Side-chain changes in a nanobody designed against a Zoopagomycota cytoplasmic protein

A histidine, whose ring can both pack against hydrocarbon and form hydrogen bonds, lies near the end of a helix in the target, a cytoplasmic protein from Zoopagomycota. The binder was a nanobody (VHH). All structures and binding effects described here were predicted by computation, and none was measured.

Target sequence: MSKTTAANRGTLTVRLIKSFEYRTFKNIVLRDVDFAHTTAGELKARIQTEIHTASGMKPFRTVPYDTLKIYTKAHGAKMANQTNNLIINLDNNEWILSNDHDMLDYHGIGHETEISYYNREAFEQFKHNPEVKW

Starting nanobody: QVQLQESGGGLVQAGGSLRLSCAVSGITASKAYMYWYRQAPGKQRELVAIIISSGIIFYADSAKGRFTISRDNTKNTVYLQMDNLKPEDTAVYYCNAIYKFSEYWGQGTQVTVSS

In silico complex, binder last:
């Protein structure tokens, strides 16, 4: 009987952002993540595995995801889960996991943390021409 | 105009080695997310290995410790070195690329591992 999870293991919610202008995203829940022994790069690879193996992910397979950023608002996450709108923190660039070799817990990532995963080039293009299309 | 051409498959005895090549044209492999998949008869296609544009590598559990993905940027080619091959590695192996929001597939190369 496995009653316990190590204190450094838990669940992450990943917001996969397909489109900034159409605010298209999907949440992935990653279970049993070891925050002290998983790097940002390994997290990216695990997410890519989910995108390419799980059912219903085909619309997201063509996005070249490269950037993880800690998501800062639980209320925004709830509203985004009920719509196809994308909400991303345009500030707080220090919340980007810029070093793929960093362990997740170094950035304060733990159980039930929400993280955005997106394409940096697409985000930069959106910032230069921030139109929302429906 | 984008082409992924796999080669290097064939028949090999268990315990043997093969190196698969994926020659890439029409896109730059080092700026793409490159994947190896395989499909055994009667089974769904499964991921084997990933090399993303930054060079980060991931292996499926079935490949860890036996297979190595690599990329030669001067030849625009991705490789899969397969060592200690087992009969359950028998499959058609496919190269796959994600580049600028588009997905590309090769036609596959057959790998057959005899006992």
């Amino acid at each position: 009987m496995s009653k316990t999870t190590a204190a450094n293991r838990g669940t992450l919610t990943v917001r996969l952002i397909k489109s900034f202008e159409y605010r298209t995203f999907k949440n992935i829940v990653l279970r049993d993540v070891d925050f002290a022994h998983t790097t940002a790069g390994e997290l990216k690879a695990r997410i890519q595995t989910e995108i390419h193996t799980a059912s219903g992910m085909k619309p997201f397979r063509t996005v070249p995801y490269d950037t993880l950023k800690i998501y800062t608002k639980a209320h925004g996450a709830k509203m985004a889960n009920q719509t196809n709108n994308l909400i991303i923190n345009l500030d707080n660039n220090e919340w980007i996991l810029s070093n793929d070799h960093d362990m997740l817990d170094y950035h304060g990532i733990g159980h039930e943390t929400e993280i955005s995963y997106y394409n940096r080039e697409a985000f930069e293009q959106f910032k230069h021409n921030p139109e929302v299309k429906w | 105009q984008v082409q992924l051409q796999e080669s290097g498959g064939g028949l090999v005895q268990a315990g043997g080695s093969l190196r698969l090549s994926c020659a890439v044209s029409g896109i730059t492999a080092s700026k793409a997310y490159m994947y190896w998949y395989r499909q055994a008869p009667g089974k769904q296609r499964e991921l084997v290995a990933i090399i993303i544009s930054s060079g980060i590598i991931f292996y499926a559990d079935s490949a860890k410790g036996r297979f190595t993905i690599s990329r030669d940027n001067t030849k625009n080619t991705v490789y899969l070195q397969m060592d200690n091959l087992k009969p359950e590695d028998t499959a058609v192996y496919y190269c796959n690329a994600i580049y600028k929001f588009s997905e590309y597939w090769g036609q596959g190369t057959q790998v057959t591992v005899s006992s």

Residues were numbered sequentially along each chain, without an antibody scheme. Every mutation was in the nanobody, and each variant was made from and compared with the parent, the best design up to that point. The starting design had no reliable pose on the target.

1. The first variant carried I50→L in CDR2, where the isoleucine had no assignable contacts. It was a poorer predicted binder. Moving the side chain's branch point left the pose uncertain, so no structural cause could be given.

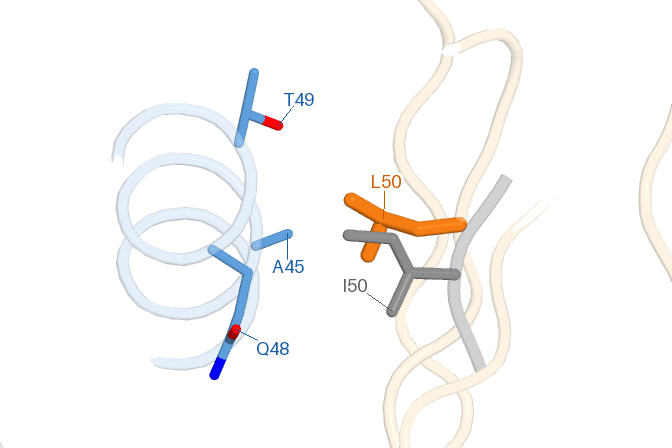
I50→L near target A45, Q48 and T49, with the old side chain gray, the new one orange and target residues blue. Each close-up shows one of several predicted models, with close polar atoms joined by dashes; the text goes by what most predictions agree on, which may be fewer bonds.

2. Two CDR3 mutations, I98→V and E103→Q, shortened one side chain and neutralized another, neither with known partners. The pair came out behind in the prediction. The pose remained unsettled, and the two effects could not be separated.

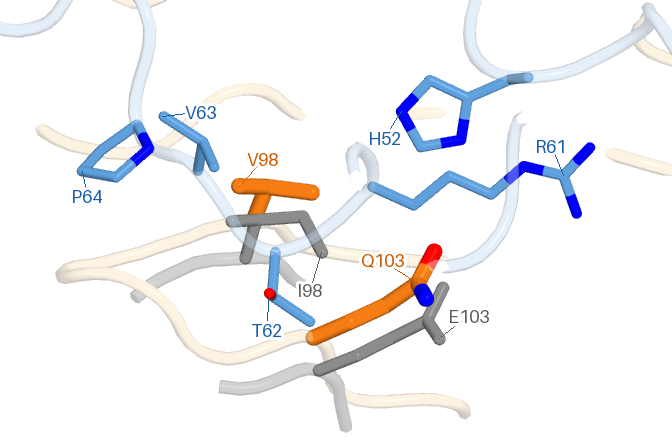
The I98→V, E103→Q variant with target H52 and R61 to P64.

3. I98→D put a negative charge in place of the same hydrophobic residue. The calculation disfavored it. Aspartate is costly to remove from water, but without a dependable pose this explanation was conjecture.

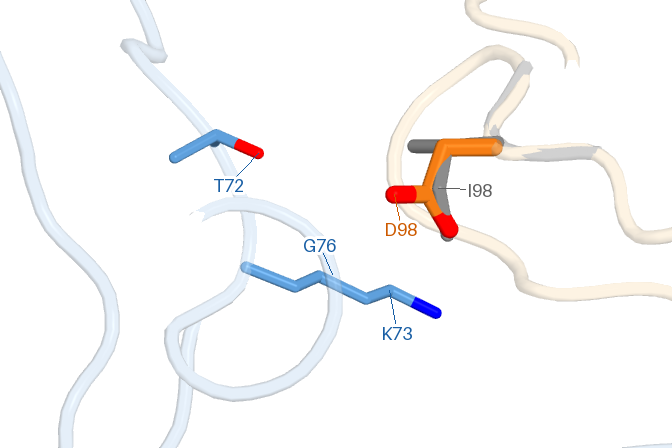
I98→D with target T72, K73 and G76, the old binder superposed on the new pose.

4. In CDR2, S54→R replaced a small hydroxyl side chain, also without established contacts, with a long, positive one. This was predicted to diminish binding. No trustworthy interface emerged to show why.

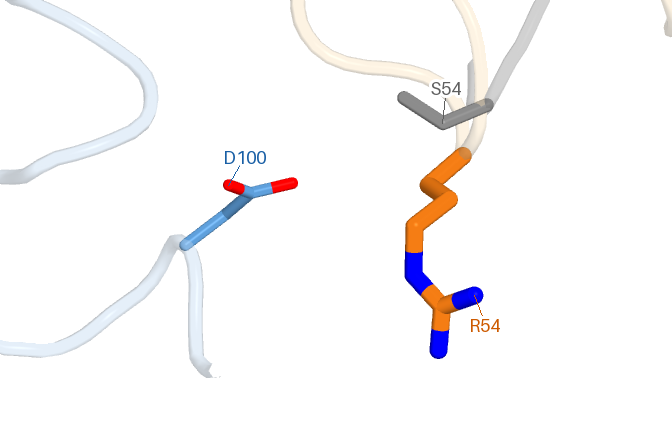
S54→R with target D100.

5. I98→R tested the opposite charge at the CDR3 isoleucine, whose partners were still undefined. The variant was a poorer predicted binder, again of uncertain placement. Taken with the aspartate, it suggested that charge of either sign suited this position badly.

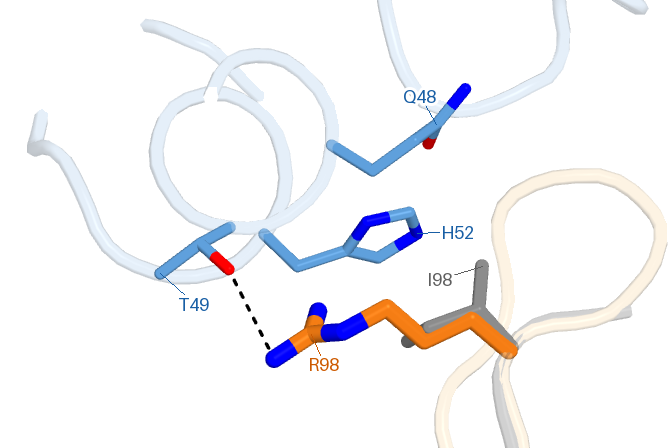
I98→R with target Q48, T49 and H52, the old binder superposed on the new pose.

6. Y35→A removed the ring of a CDR1 tyrosine that had no assigned target partner. The mutation was disfavored by the calculation. It yielded no firm pose, though a lone methyl group may have offered too little packing surface.

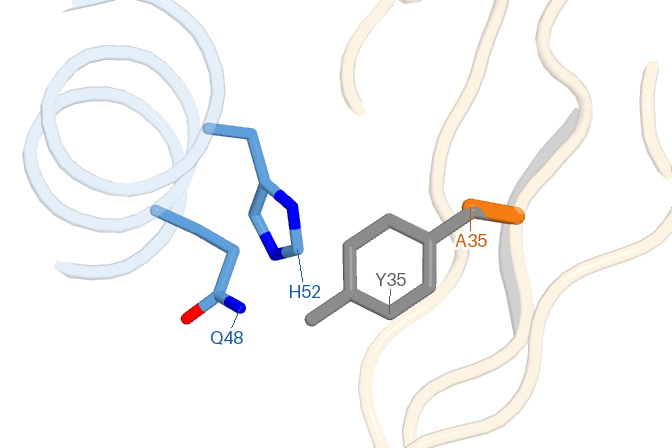
Y35→A with target Q48 and H52.

7. Y35→T gave the same position a short, branched, polar side chain. It came out behind in the prediction, and the starting design remained the parent. Contacts were still unresolved, but threonine, like alanine, may have been too small.

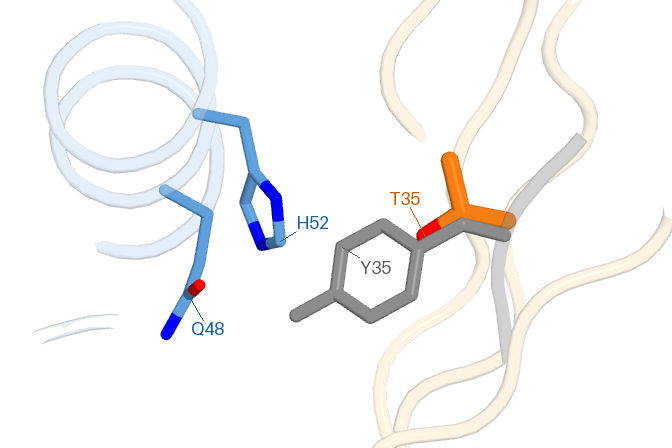
Y35→T with target Q48 and H52.

8. Y35→L was combined with F101→W in CDR3, neither original residue having defined contacts. This variant was a better predicted binder and became the parent. A credible pose appeared, with L35 against target H52 and W101 against target V63, P64, N119 and A122. Leucine plausibly reached the histidine ring better than the smaller residues had, while the broad indole spanned two separate stretches of the target chain. Neither mutation could be credited alone.

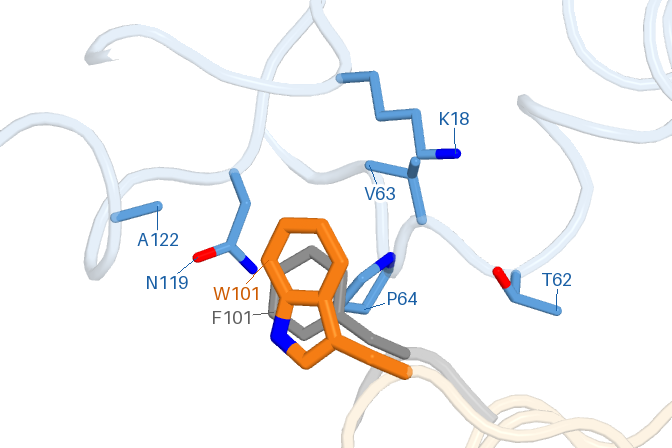
F101→W with target K18, T62, V63, P64, N119 and A122.

9. Y33→L altered a CDR1 tyrosine that lay against target Y65 and hydrogen-bonded to its backbone. The variant came out far ahead in the prediction and was carried forward. L33 instead met Q48 and H52 on the target helix. Nanobody I56 exchanged target D100 for E42, and nanobody F58 lost touch with target A45. These shifts suggested that the smaller side chain let the nanobody settle differently against the helix, in a fit worth more than the lost hydrogen bond.

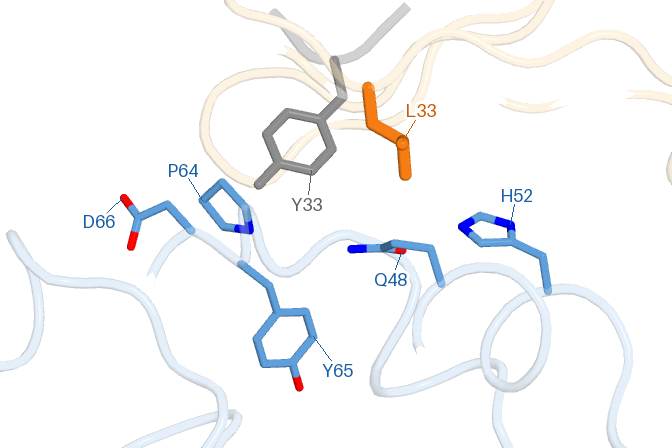
Y33→L with target Q48, H52, P64, Y65 and D66.

10. F58→Y added a hydroxyl to a CDR2 ring resting on target T49, and I98→F enlarged a residue touching target H52 and T62. Together they were predicted to diminish binding, and both were dropped. Y58 still met T49, while F98 kept its partners and added target R61. The contacts did not explain the loss, which could have arisen from either mutation.

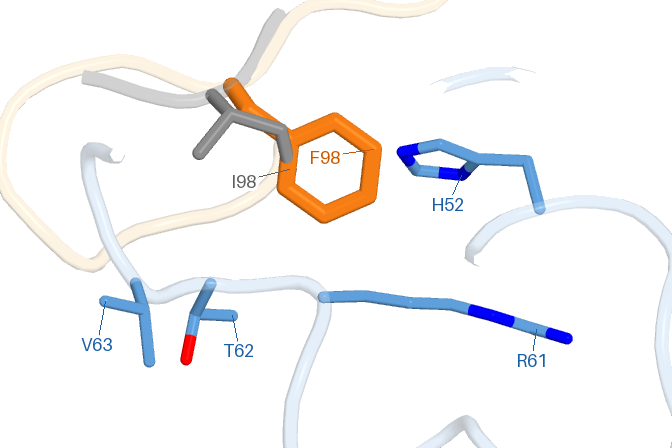
I98→F with target H52, R61, T62 and V63.

11. I50→L was tried again, now in a parent whose isoleucine contacted target Q48 and T49. The calculation favored it, and it was retained. L50 lay against target A45 and Q48. Branching farther from the backbone may have fitted this part of the helix better. Since the same mutation had been disfavored in the starting design, its value apparently depended on the interface already formed around it.

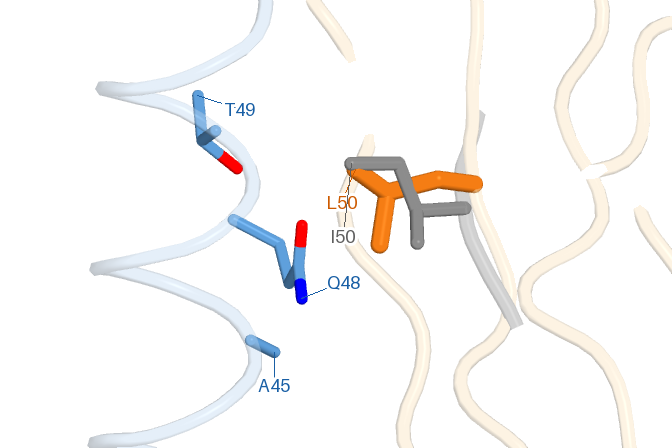
I50→L with target A45, Q48 and T49.

12. S102→R changed a CDR3 serine that only grazed target T62. Predicted binding was essentially unchanged, and the parent was kept. Arginine made the same marginal contact, suggesting a position at the rim where extra length and charge found little to engage.

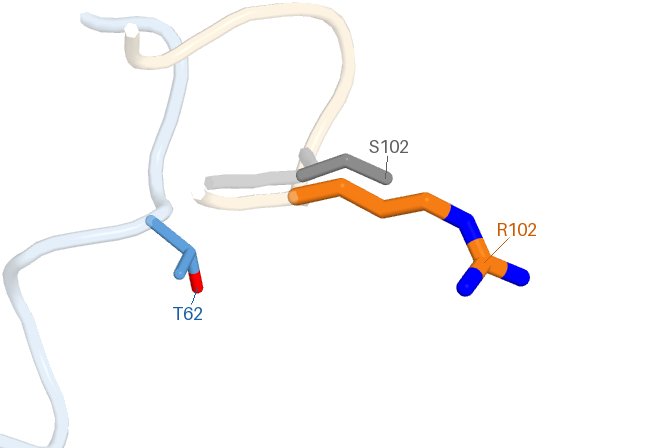
S102→R with target T62.

13. F58→D replaced the ring on target T49 with a short acidic side chain. The variant was a better predicted binder and took over as parent. D58 hydrogen-bonded to T49 and lay against target A45 and R46, while framework L47 of the nanobody gained contact with target H52. A carboxylate probably suited the threonine better than a phenyl ring had. The nearby arginine may also have favored negative charge, although no salt bridge was identified.

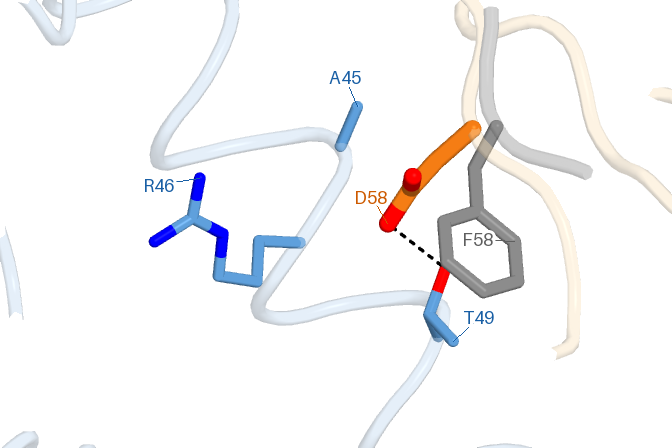
F58→D with target A45, R46 and T49.

14. W101→L reduced the side chain that spanned target V63, P64, N119 and A122. It came out behind in the prediction, so tryptophan stayed. Leucine held only P64, and the hydrogen bond from nanobody S54 to target D100 also disappeared. Hydrophobic character alone seemed insufficient here, and the indole's breadth probably mattered.

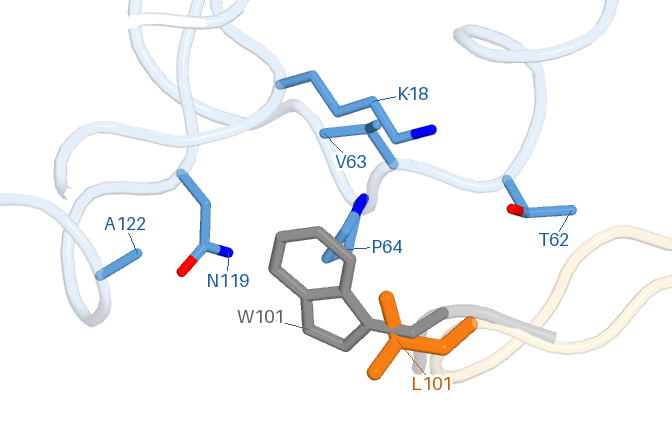
W101→L with target K18, T62, V63, P64, N119 and A122.

15. Y59→V changed a CDR2 tyrosine that just brushed target T49. The calculation found little difference, and the mutation was not adopted. Valine made no persistent target contact, implying that the tyrosine's light touch had contributed little.

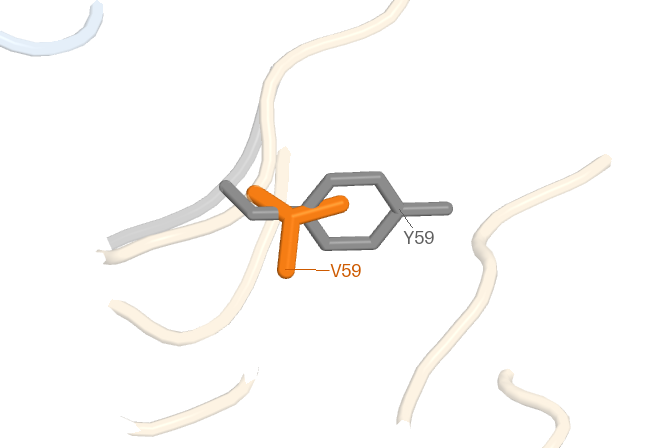
Y59→V, with no target residue near enough to be drawn.

16. L33→M lengthened a residue that by then contacted only target Q48, and S54→G removed the hydroxyl side chain from the serine bonded to target D100. The variant came out about level in the prediction, leaving the parent in place. M33 touched target Q48 and H52, G54 had no stable contact, and nanobody I52 gained contact with target Q48. Either both mutations were nearly neutral, or the added packing offset the lost hydrogen bond.

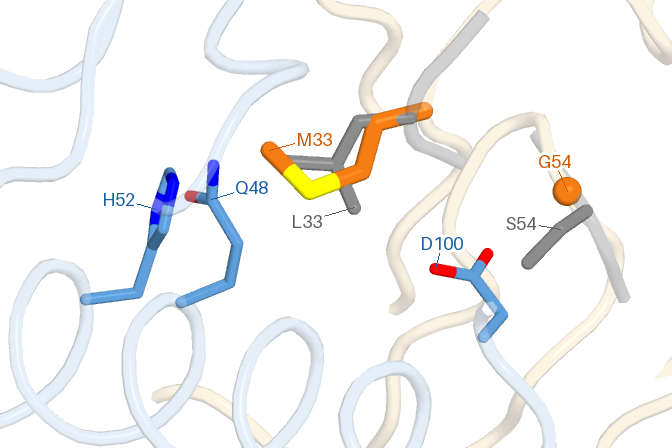
The L33→M, S54→G variant with target Q48, H52 and D100.

The best design overall was variant 13, carrying Y33→L, Y35→L, I50→L, F58→D and F101→W. It was a far better predicted binder than the starting nanobody, and its interface was modelled with confidence.

Final nanobody: QVQLQESGGGLVQAGGSLRLSCAVSGITASKALMLWYRQAPGKQRELVALIISSGIIDYADSAKGRFTISRDNTKNTVYLQMDNLKPEDTAVYYCNAIYKWSEYWGQGTQVTVSS

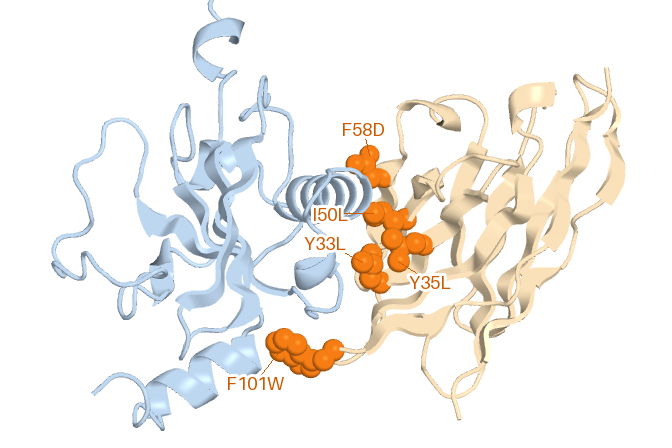
The whole final complex, with the target pale blue, the nanobody pale orange and side chains that differ from the start as orange spheres.

The predictions favored a binder that covered the target helix from G41 to T53 with medium-sized aliphatic side chains. Nanobody L33 met target Q48, L35 met H52, and L50 in the final model lay across A45, Q48 and T49. Nanobody I52 and I56 covered target A45, with I56 extending to G41 and E42, and framework L47 lay against target T49, H52 and T53. Polar groups complemented this surface, with nanobody D58 hydrogen-bonding to target T49 beside R46, and framework Y37 to target H52. Beyond the helix, the calculation favored a broad aromatic residue, W101, across target V63, P64, N119 and A122. Isoleucine remained the choice at nanobody position 98, against target R61 and T62.

The choices to avoid in the nanobody, by these predictions, were tyrosine at 33, phenylalanine at 58 and leucine at 101. Alanine or threonine at 35, arginine at 54 and either charge at 98 were also disfavored, though only before a reliable pose existed. Nanobody positions 59 and 102 tolerated the substitutions tried, and the bond from S54 to target D100 appeared dispensable, at least with methionine at 33.